Biochemist: The target is a helix-turn-helix transcriptional regulator from Bacillaceae: MVHYEPSSFHLIREIKRMMTEKEYYFLLRRKKKITHIEIAKHIGCSQSLISRYERGNSDMSKIKIEKYRSYIDQK

The starting nanobody, numbered sequentially, is: QVKLQESGGGLVQPGGSLRLSCASSVPNTIFYVMGWYRQAPGKQRELVAGINRYGTTFYADSVKGRFTISRDDAKNTVFLQMNSLTTEDTAVYYCNALRITPGGFTFYWGQGTQVTVSS

This is the structural model for those sequences.
């Protein structure tokens, strides 16, 4: 029955090395319940760009990636 | 619902080998990452080895070159081959898996299997 023991954030950090940076932040964004709408508003882009970026179907500028990751980290 | 069941633990002499198995009640392919953790008495649990759904592996420094993680998705099983065992490998070994769904994500744990390395 145990879903998140110990803390799921701790476990995500432990498995980070088995993931790409993109996969890691995809998991962390979802764990923190940050929507595409919310993060697109923060970095000044469309939510479809965030979706395509996360799926590997489009890239984002280095600056947008930095804002995306920073927002998820601080939240 | 989702159940992970470990097997293959036991008593072994130093220098010996054991192969742990973790059977999943659901297809392995639903998990992003599967792996093995261990906990010795009085110590914190530690990640021993992991494997993602693309076959990329991770090993703790203390087990590199001695342990091998693998998966058999046709049998819904993940394995840990443990060679050249030492007394420092004595612990309860836990199978673990991560599943991600639109509603969130879940780590699943087995009940553990005891590995004892002793003369």
């Amino acid at each position: 029955m145990v879903h998140y023991e110990p803390s799921s954030f701790h476990l995500i950090r432990e498995i980070k090395r088995m993931m790409t940076e993109k996969e890691y932040y995809f998991l962390l964004r979802r764990k923190k319940k940050i929507t595409h709408i919310e993060i697109a508003k923060h970095i000044g882009c469309s939510q479809s760009l965030i979706s395509r970026y996360e799926r590997g179907n489009s890239d984002m500028s280095k600056i947008k990636i930095e804002k995306y990751r920073s927002y998820i980290d601080q939240k | 619902q989702v159940k992970l069941q470990e097997s293959g633990g036991g008593l072994v002499q130093p220098g010996g080998s054991l192969r742990l198995s973790c059977a999943s009640s659901v297809p392995n392919t639903i998990f992003y990452v599967m792996g093995w953790y261990r906990q010795a008495p009085g110590k914190q649990r530690e990640l021993v080895a992991g494997i993602n759904r693309y076959g990329t592996t991770f090993y703790a420094d203390s087990v590199k070159g001695r342990f091998t993680i693998s998966r058999d998705d046709a049998k819904n099983t993940v394995f840990l081959q443990m060679n050249s065992l030492t007394t420092e490998d004595t612990a309860v070994y836990y199978c673990n898996a991560l599943r991600i769904t639109p509603g969130g994500f879940t780590f699943y744990w087995g009940q553990g299997t005891q590995v004892t390395v002793s003369s």

Structural biologist: All structures and binding effects here are model predictions, untested by any assay.

Biochemist: What happens with serine in place of the nanobody's Thr29 and asparagine in place of Phe58?

Structural biologist: Thr29, in CDR1, has no steady contact; Phe58, in CDR2, rests against the target's Arg17 and Met18. The pair is predicted to be tolerated, though the pose is too uncertain to interpret. The starting design remains the template.

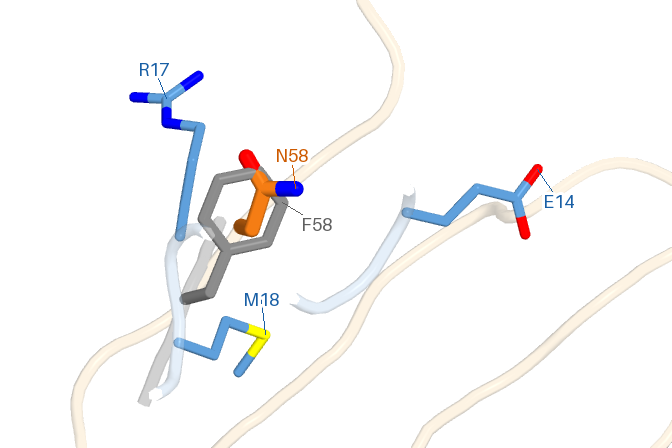
Asparagine in place of Phe58 near target Glu14, Arg17 and Met18, with old side chains gray, new ones orange and target residues blue. These views use one predicted model apiece and draw its polar contacts as dashes; the text counts only contacts that most of the models share.

Biochemist: And asparagine in place of Phe58 with tyrosine in place of Phe105?

Structural biologist: Phe105, in CDR3, contacts the target's Ser8, Ile12 and Lys31. Predicted binding is about unchanged, so the template stays. Asn58 keeps target Met18, while Tyr105 lies against Leu27 and Arg30; the new ring contacts may replace the old.

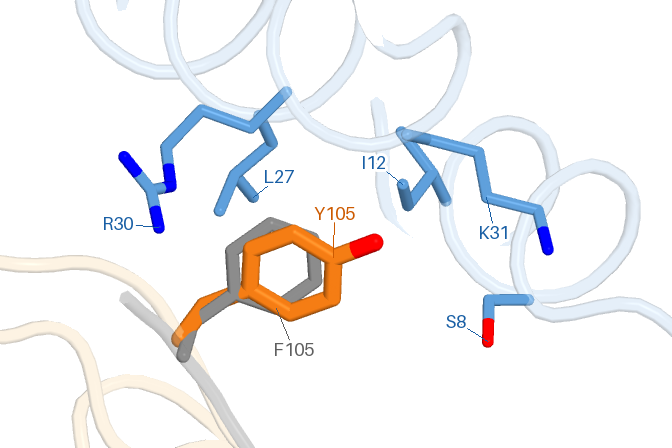
Tyrosine in place of Phe105, overlaid near target Ile12, Leu27 and Arg30.

Biochemist: Suppose tyrosine in place of Phe105 comes with aspartate in place of Phe107.

Structural biologist: Phe107, also in CDR3, covers the target's Ser8, Leu11, Ile12 and Ile15. Predicted affinity is lower, with no reliable pose. Since Tyr105 is tolerated in the previous mutant, I suspect the charge introduced against that hydrophobic patch.

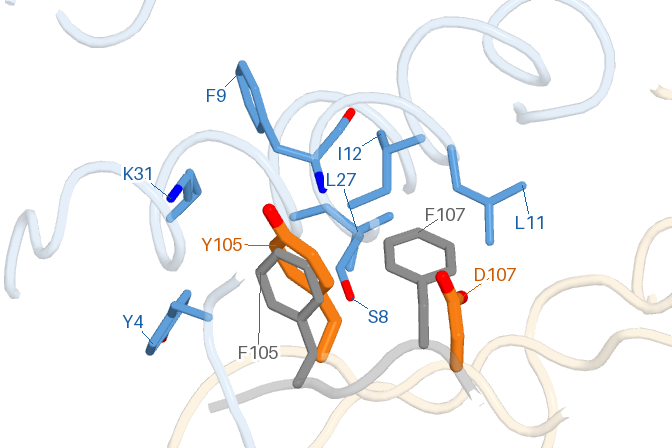
Tyrosine in place of Phe105 and aspartate in place of Phe107, near target Leu11, Ile12 and Leu27.

Biochemist: What about asparagine in place of Tyr54, tryptophan in place of Ile100 and methionine in place of Thr106?

Structural biologist: Tyr54 grazes the target's Glu23, Ile100 meets its Leu27, and Thr106 has no stable partner. Together these are predicted to be damaging. Tryptophan might be too bulky, but an uncertain pose leaves the cause open.

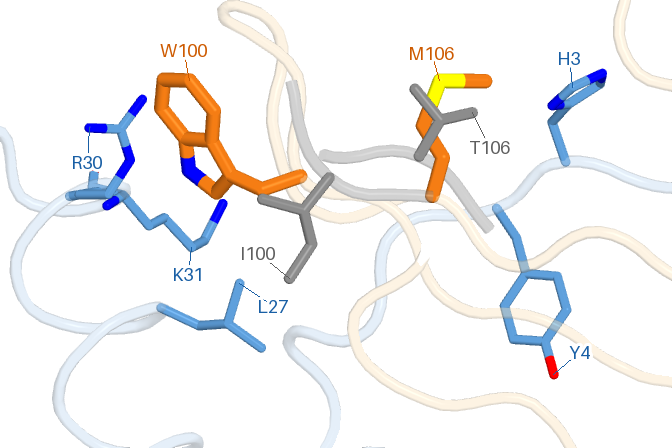
Tryptophan in place of Ile100 and methionine in place of Thr106, near target Tyr4, Leu27 and Arg30.

Biochemist: Methionine in place of Phe105 and threonine in place of Phe107?

Structural biologist: Both original rings contact the target's Ile12. Predicted binding is weaker, and the nanobody cannot be placed reliably. Losing both aromatics probably leaves too little hydrophobic cover for that helix.

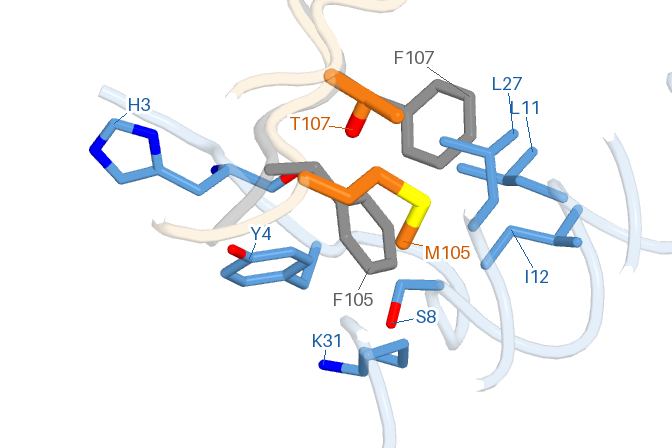
Methionine in place of Phe105 and threonine in place of Phe107, overlaid on the template's pose near target Leu11 and Ile12.

Biochemist: How about isoleucine in place of Pro102 and asparagine in place of Thr106?

Structural biologist: Pro102 hydrogen-bonds through its backbone to the target's Arg30; Thr106 is unengaged. This mutant is predicted to be tolerated, without displacing the template. Ile102 keeps the bond, which presumably needs no particular side chain, and reaches target Arg55. Asn106 stays free.

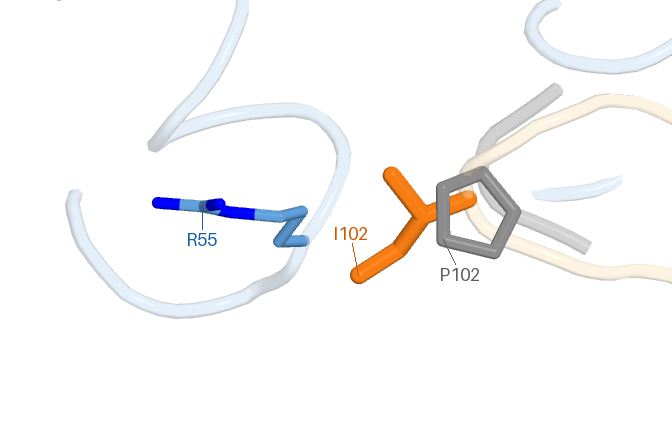
Isoleucine in place of Pro102, overlaid near target Arg55.

Biochemist: Take lysine in place of Tyr32 and aspartate in place of Gly103.

Structural biologist: Tyr32, in CDR1, only brushes the target's Phe26, and Gly103 its Arg30. Predicted binding is much stronger, making this the template. Lys32 forms a salt bridge with target Glu23, Asp103's backbone hydrogen-bonds to Arg30, and the nanobody's Leu98 gains target Ile15. Complementary charges plausibly help, though neither mutation is isolated.

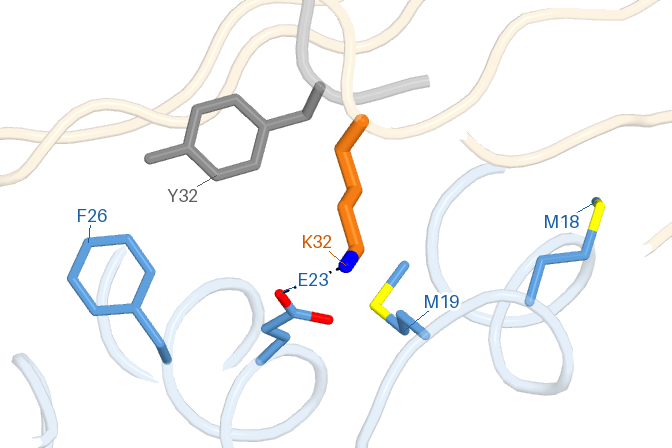
Lysine in place of Tyr32, near target Met19, Glu23 and Phe26.

Biochemist: From there, glycine in place of Lys32 and aspartate in place of Gly104?

Structural biologist: Lys32 holds that salt bridge, while Gly104 skims the target's Phe26 and Arg30. Predicted affinity hardly moves, and the template stands. Gly32 loses target Glu23 and Leu98 loses Ile15, but Asp104 pairs with Arg30. One salt bridge may compensate for the other.

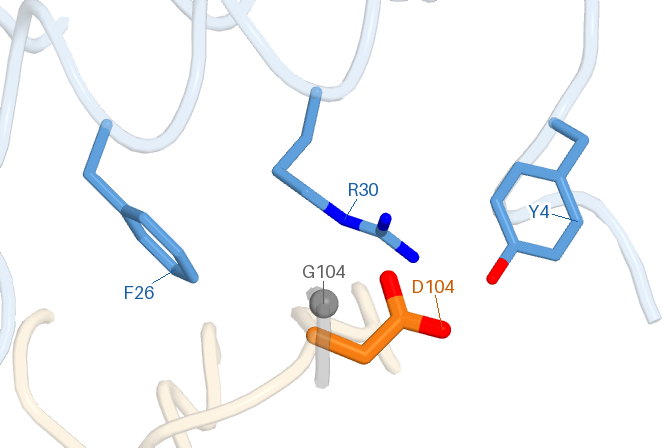
Aspartate in place of Gly104, near target Phe26 and Arg30.

Biochemist: What of histidine in place of Asn52 and glutamine in place of Leu98?

Structural biologist: Asn52, in CDR2, touches the target's Met18 and hydrogen-bonds to its backbone; Leu98 contacts its Ile15 and Leu27. The pair is predicted to be severely damaging. No dependable pose emerges, but histidine could disrupt the bond, and polar glutamine may suit those greasy neighbours poorly.

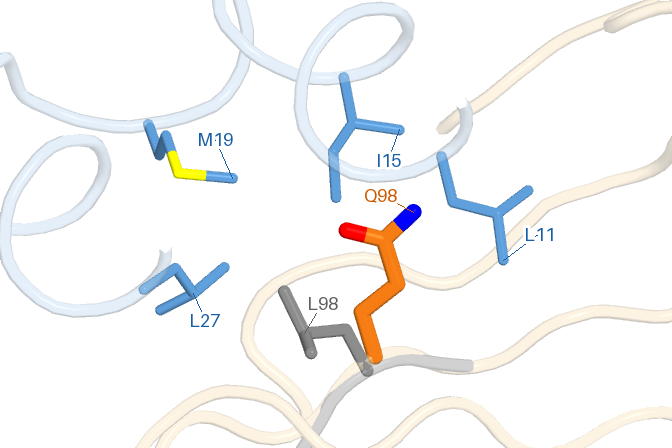
Glutamine in place of Leu98, overlaid on the template's pose near target Ile15 and Leu27.

Biochemist: Tryptophan in place of Pro102 and glutamine in place of Asp103?

Structural biologist: Pro102 now lightly touches the target's Phe26 and Arg55, and Asp103 has its backbone bond to Arg30. Here predicted affinity is lower. Gln103 retains the bond and Trp102 leans on target Arg55, so the contacts explain little. Removing negative charge near two arginines might matter.

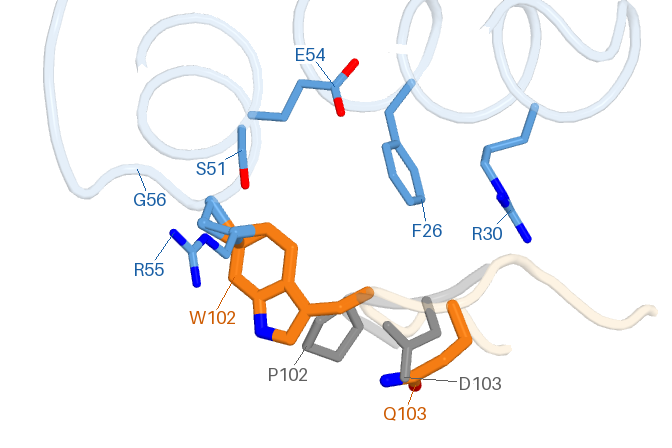
Tryptophan in place of Pro102 and glutamine in place of Asp103, near target Phe26, Arg30 and Arg55.

Biochemist: And arginine in place of Phe58 with leucine in place of Phe107?

Structural biologist: Phe58 sits on the target's Arg17 and Met18, Phe107 on its Leu11, Ile12 and Ile15. Predicted binding is far weaker, and the pose unresolved. Arginine might repel target Arg17, or leucine might underfill the ring's space.

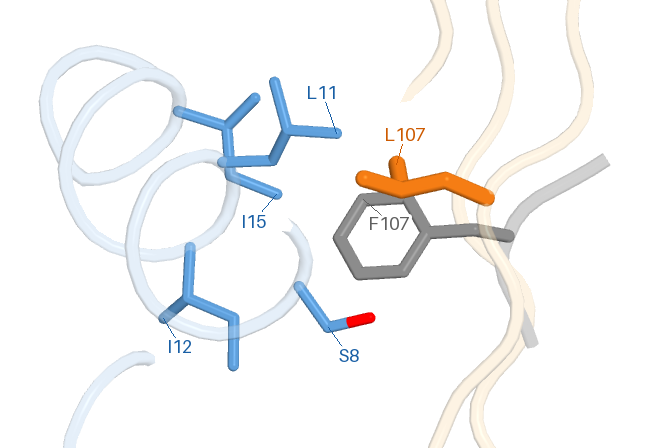
Leucine in place of Phe107, near target Leu11, Ile12 and Ile15.

Biochemist: Consider serine in place of Asp103 and lysine in place of Phe105.

Structural biologist: Asp103 bonds to the target's Arg30, and Phe105 now spans its Ile12, Leu27 and Arg30. Predicted affinity is much lower, without a trustworthy pose. Losing a ring and making the loop more positive beside that arginine are both plausible causes.

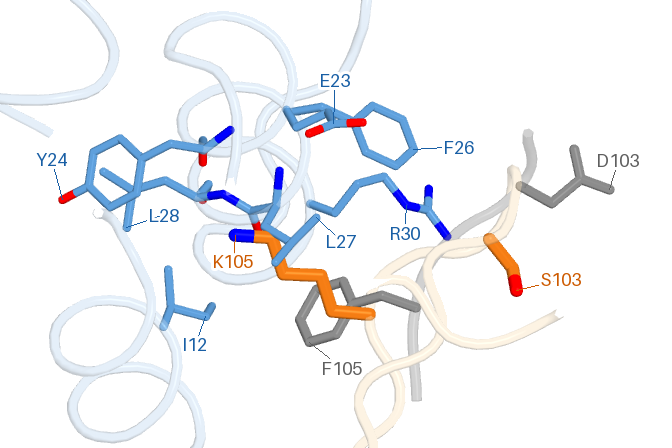
Serine in place of Asp103 and lysine in place of Phe105, overlaid on the template's pose near target Ile12, Leu27 and Arg30.

Biochemist: What about tyrosine in place of Gly50, tyrosine in place of Ile100 and phenylalanine in place of Asp103?

Structural biologist: Gly50 grazes the target's Met18, Ile100 contacts its Phe26 and Leu27, and Asp103 its Arg30. The combination is predicted to be very damaging. Tyr50 reaches target Glu14 and Ile15, Tyr100 adds Glu23, and Phe103 shifts to Arg55. However, the nanobody's Val33 loses target Ile15, Phe58 loses Met18, and Asn52's hydrogen bond disappears. The added bulk probably pushes established contacts apart.

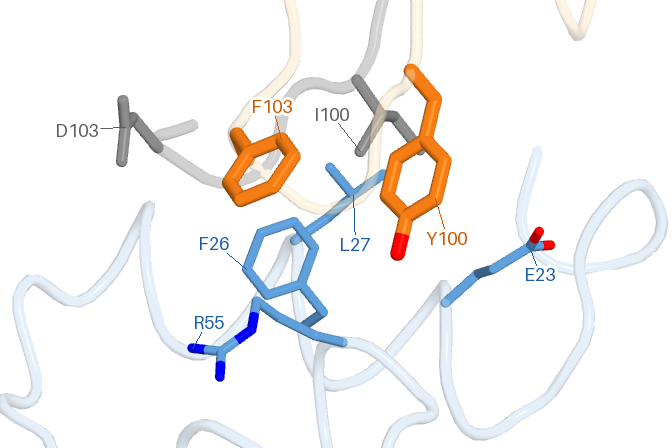
Tyrosine in place of Ile100 and phenylalanine in place of Asp103, near target Glu23, Phe26, Leu27 and Arg55.

Biochemist: Aspartate in place of Gly104 with tyrosine in place of Phe105?

Structural biologist: Gly104 skims the target's Phe26 and Arg30; Phe105 covers its Ile12, Leu27 and Arg30. This is predicted to be advantageous and becomes the template. Asp104 forms a salt bridge with target Arg30, Tyr105 keeps Leu27 and Arg30, and Pro102 settles against Arg55, although Leu98 loses Ile15. Adding the bridge while retaining Lys32 may explain the gain, but tyrosine could contribute.

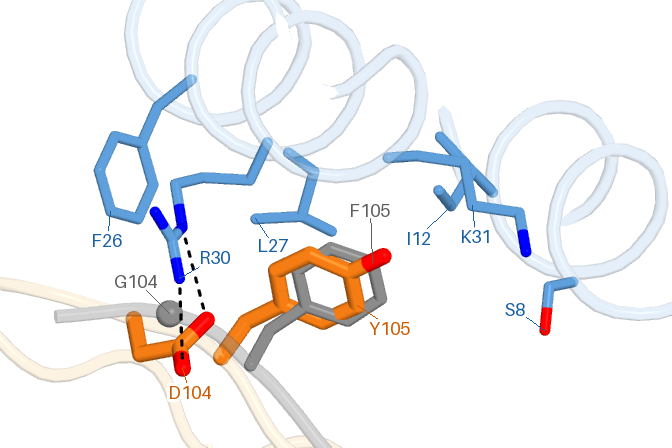
Aspartate in place of Gly104 and tyrosine in place of Phe105, near target Phe26, Leu27 and Arg30.

Biochemist: In CDR2, serine in place of Arg53, isoleucine in place of Thr57 and glutamine in place of Phe58?

Structural biologist: Of these, only Phe58 has steady contacts, with the target's Arg17 and Met18. Predicted binding is stronger, so all three enter the template. Gln58 keeps target Met18 and hydrogen-bonds to Glu14's backbone, Ile57 brushes Met18, and Ser53 remains free. Glutamine's amide may be the useful addition, though its share is unknown.

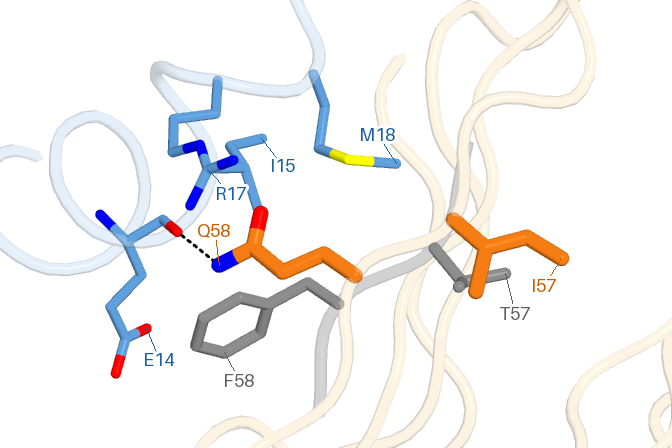
Isoleucine in place of Thr57 and glutamine in place of Phe58, near target Glu14, Arg17 and Met18.

Biochemist: And valine in place of Leu98 with serine in place of Phe107?

Structural biologist: Leu98 meets the target's Leu27, and Phe107 its Leu11, Ile12 and Ile15. Predicted affinity falls sharply. Val98 moves to target Ile15, while Ser107 scarcely reaches Glu5 and Leu11. The nanobody's Ile100 also loses target Glu23, and Trp109 loses Leu11. Smaller side chains likely hollow out the hydrophobic core.

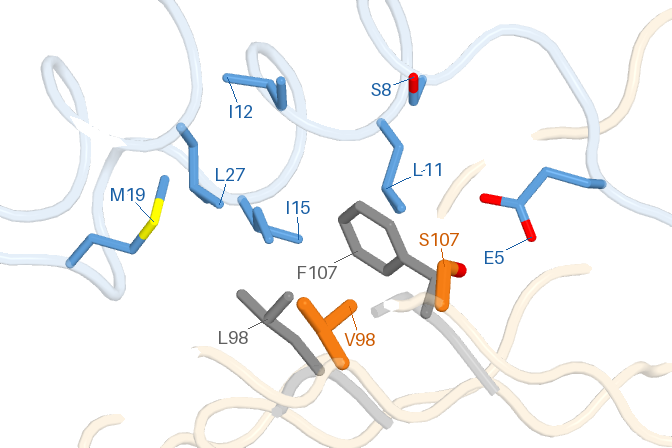
Valine in place of Leu98 and serine in place of Phe107, near target Leu11, Ile12, Ile15 and Leu27.

Biochemist: Which design comes out best?

Structural biologist: The template carrying Lys32, Ser53, Ile57, Gln58, Asp103, Asp104 and Tyr105. Its interface is confidently modelled, and its predicted binding is much stronger than the starting design's: QVKLQESGGGLVQPGGSLRLSCASSVPNTIFKVMGWYRQAPGKQRELVAGINSYGTIQYADSVKGRFTISRDDAKNTVFLQMNSLTTEDTAVYYCNALRITPDDYTFYWGQGTQVTVSS

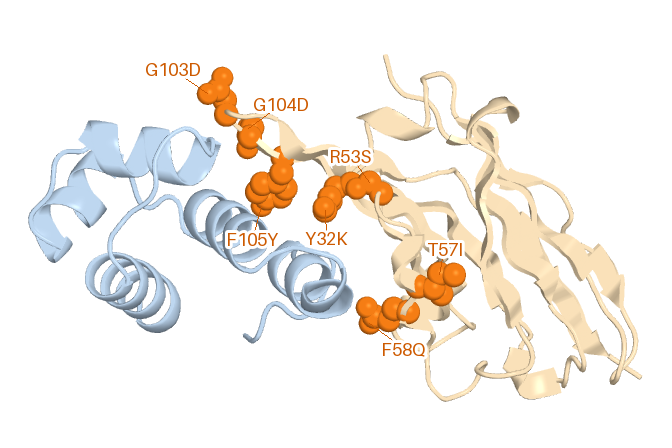
The final complex, with the target pale blue, the nanobody pale orange and mutated side chains as orange spheres.

Biochemist: What does this target want from a binder?

Structural biologist: The predictions favor hydrophobic cover bordered by matching charges. The nanobody's Phe107 covers target Leu11, Ile12 and Ile15, with framework Tyr37 and Trp109 also on Leu11. Aliphatic Leu98 and Ile100 and an aromatic at 105 cover target Leu27. Around these, Lys32 pairs with target Glu23, Asp104 with Arg30 and, in the final model, Asp103 with Arg55. The amides of Asn52 and Gln58 bond to the target's backbone at Met18 and Glu14.

They disfavor replacing Phe107, shrinking Leu98 or making it polar, removing Asp103's charge, and adding bulk at the nanobody's positions 50 and 100. Because the mutations always come in groups, each single-position preference remains an inference.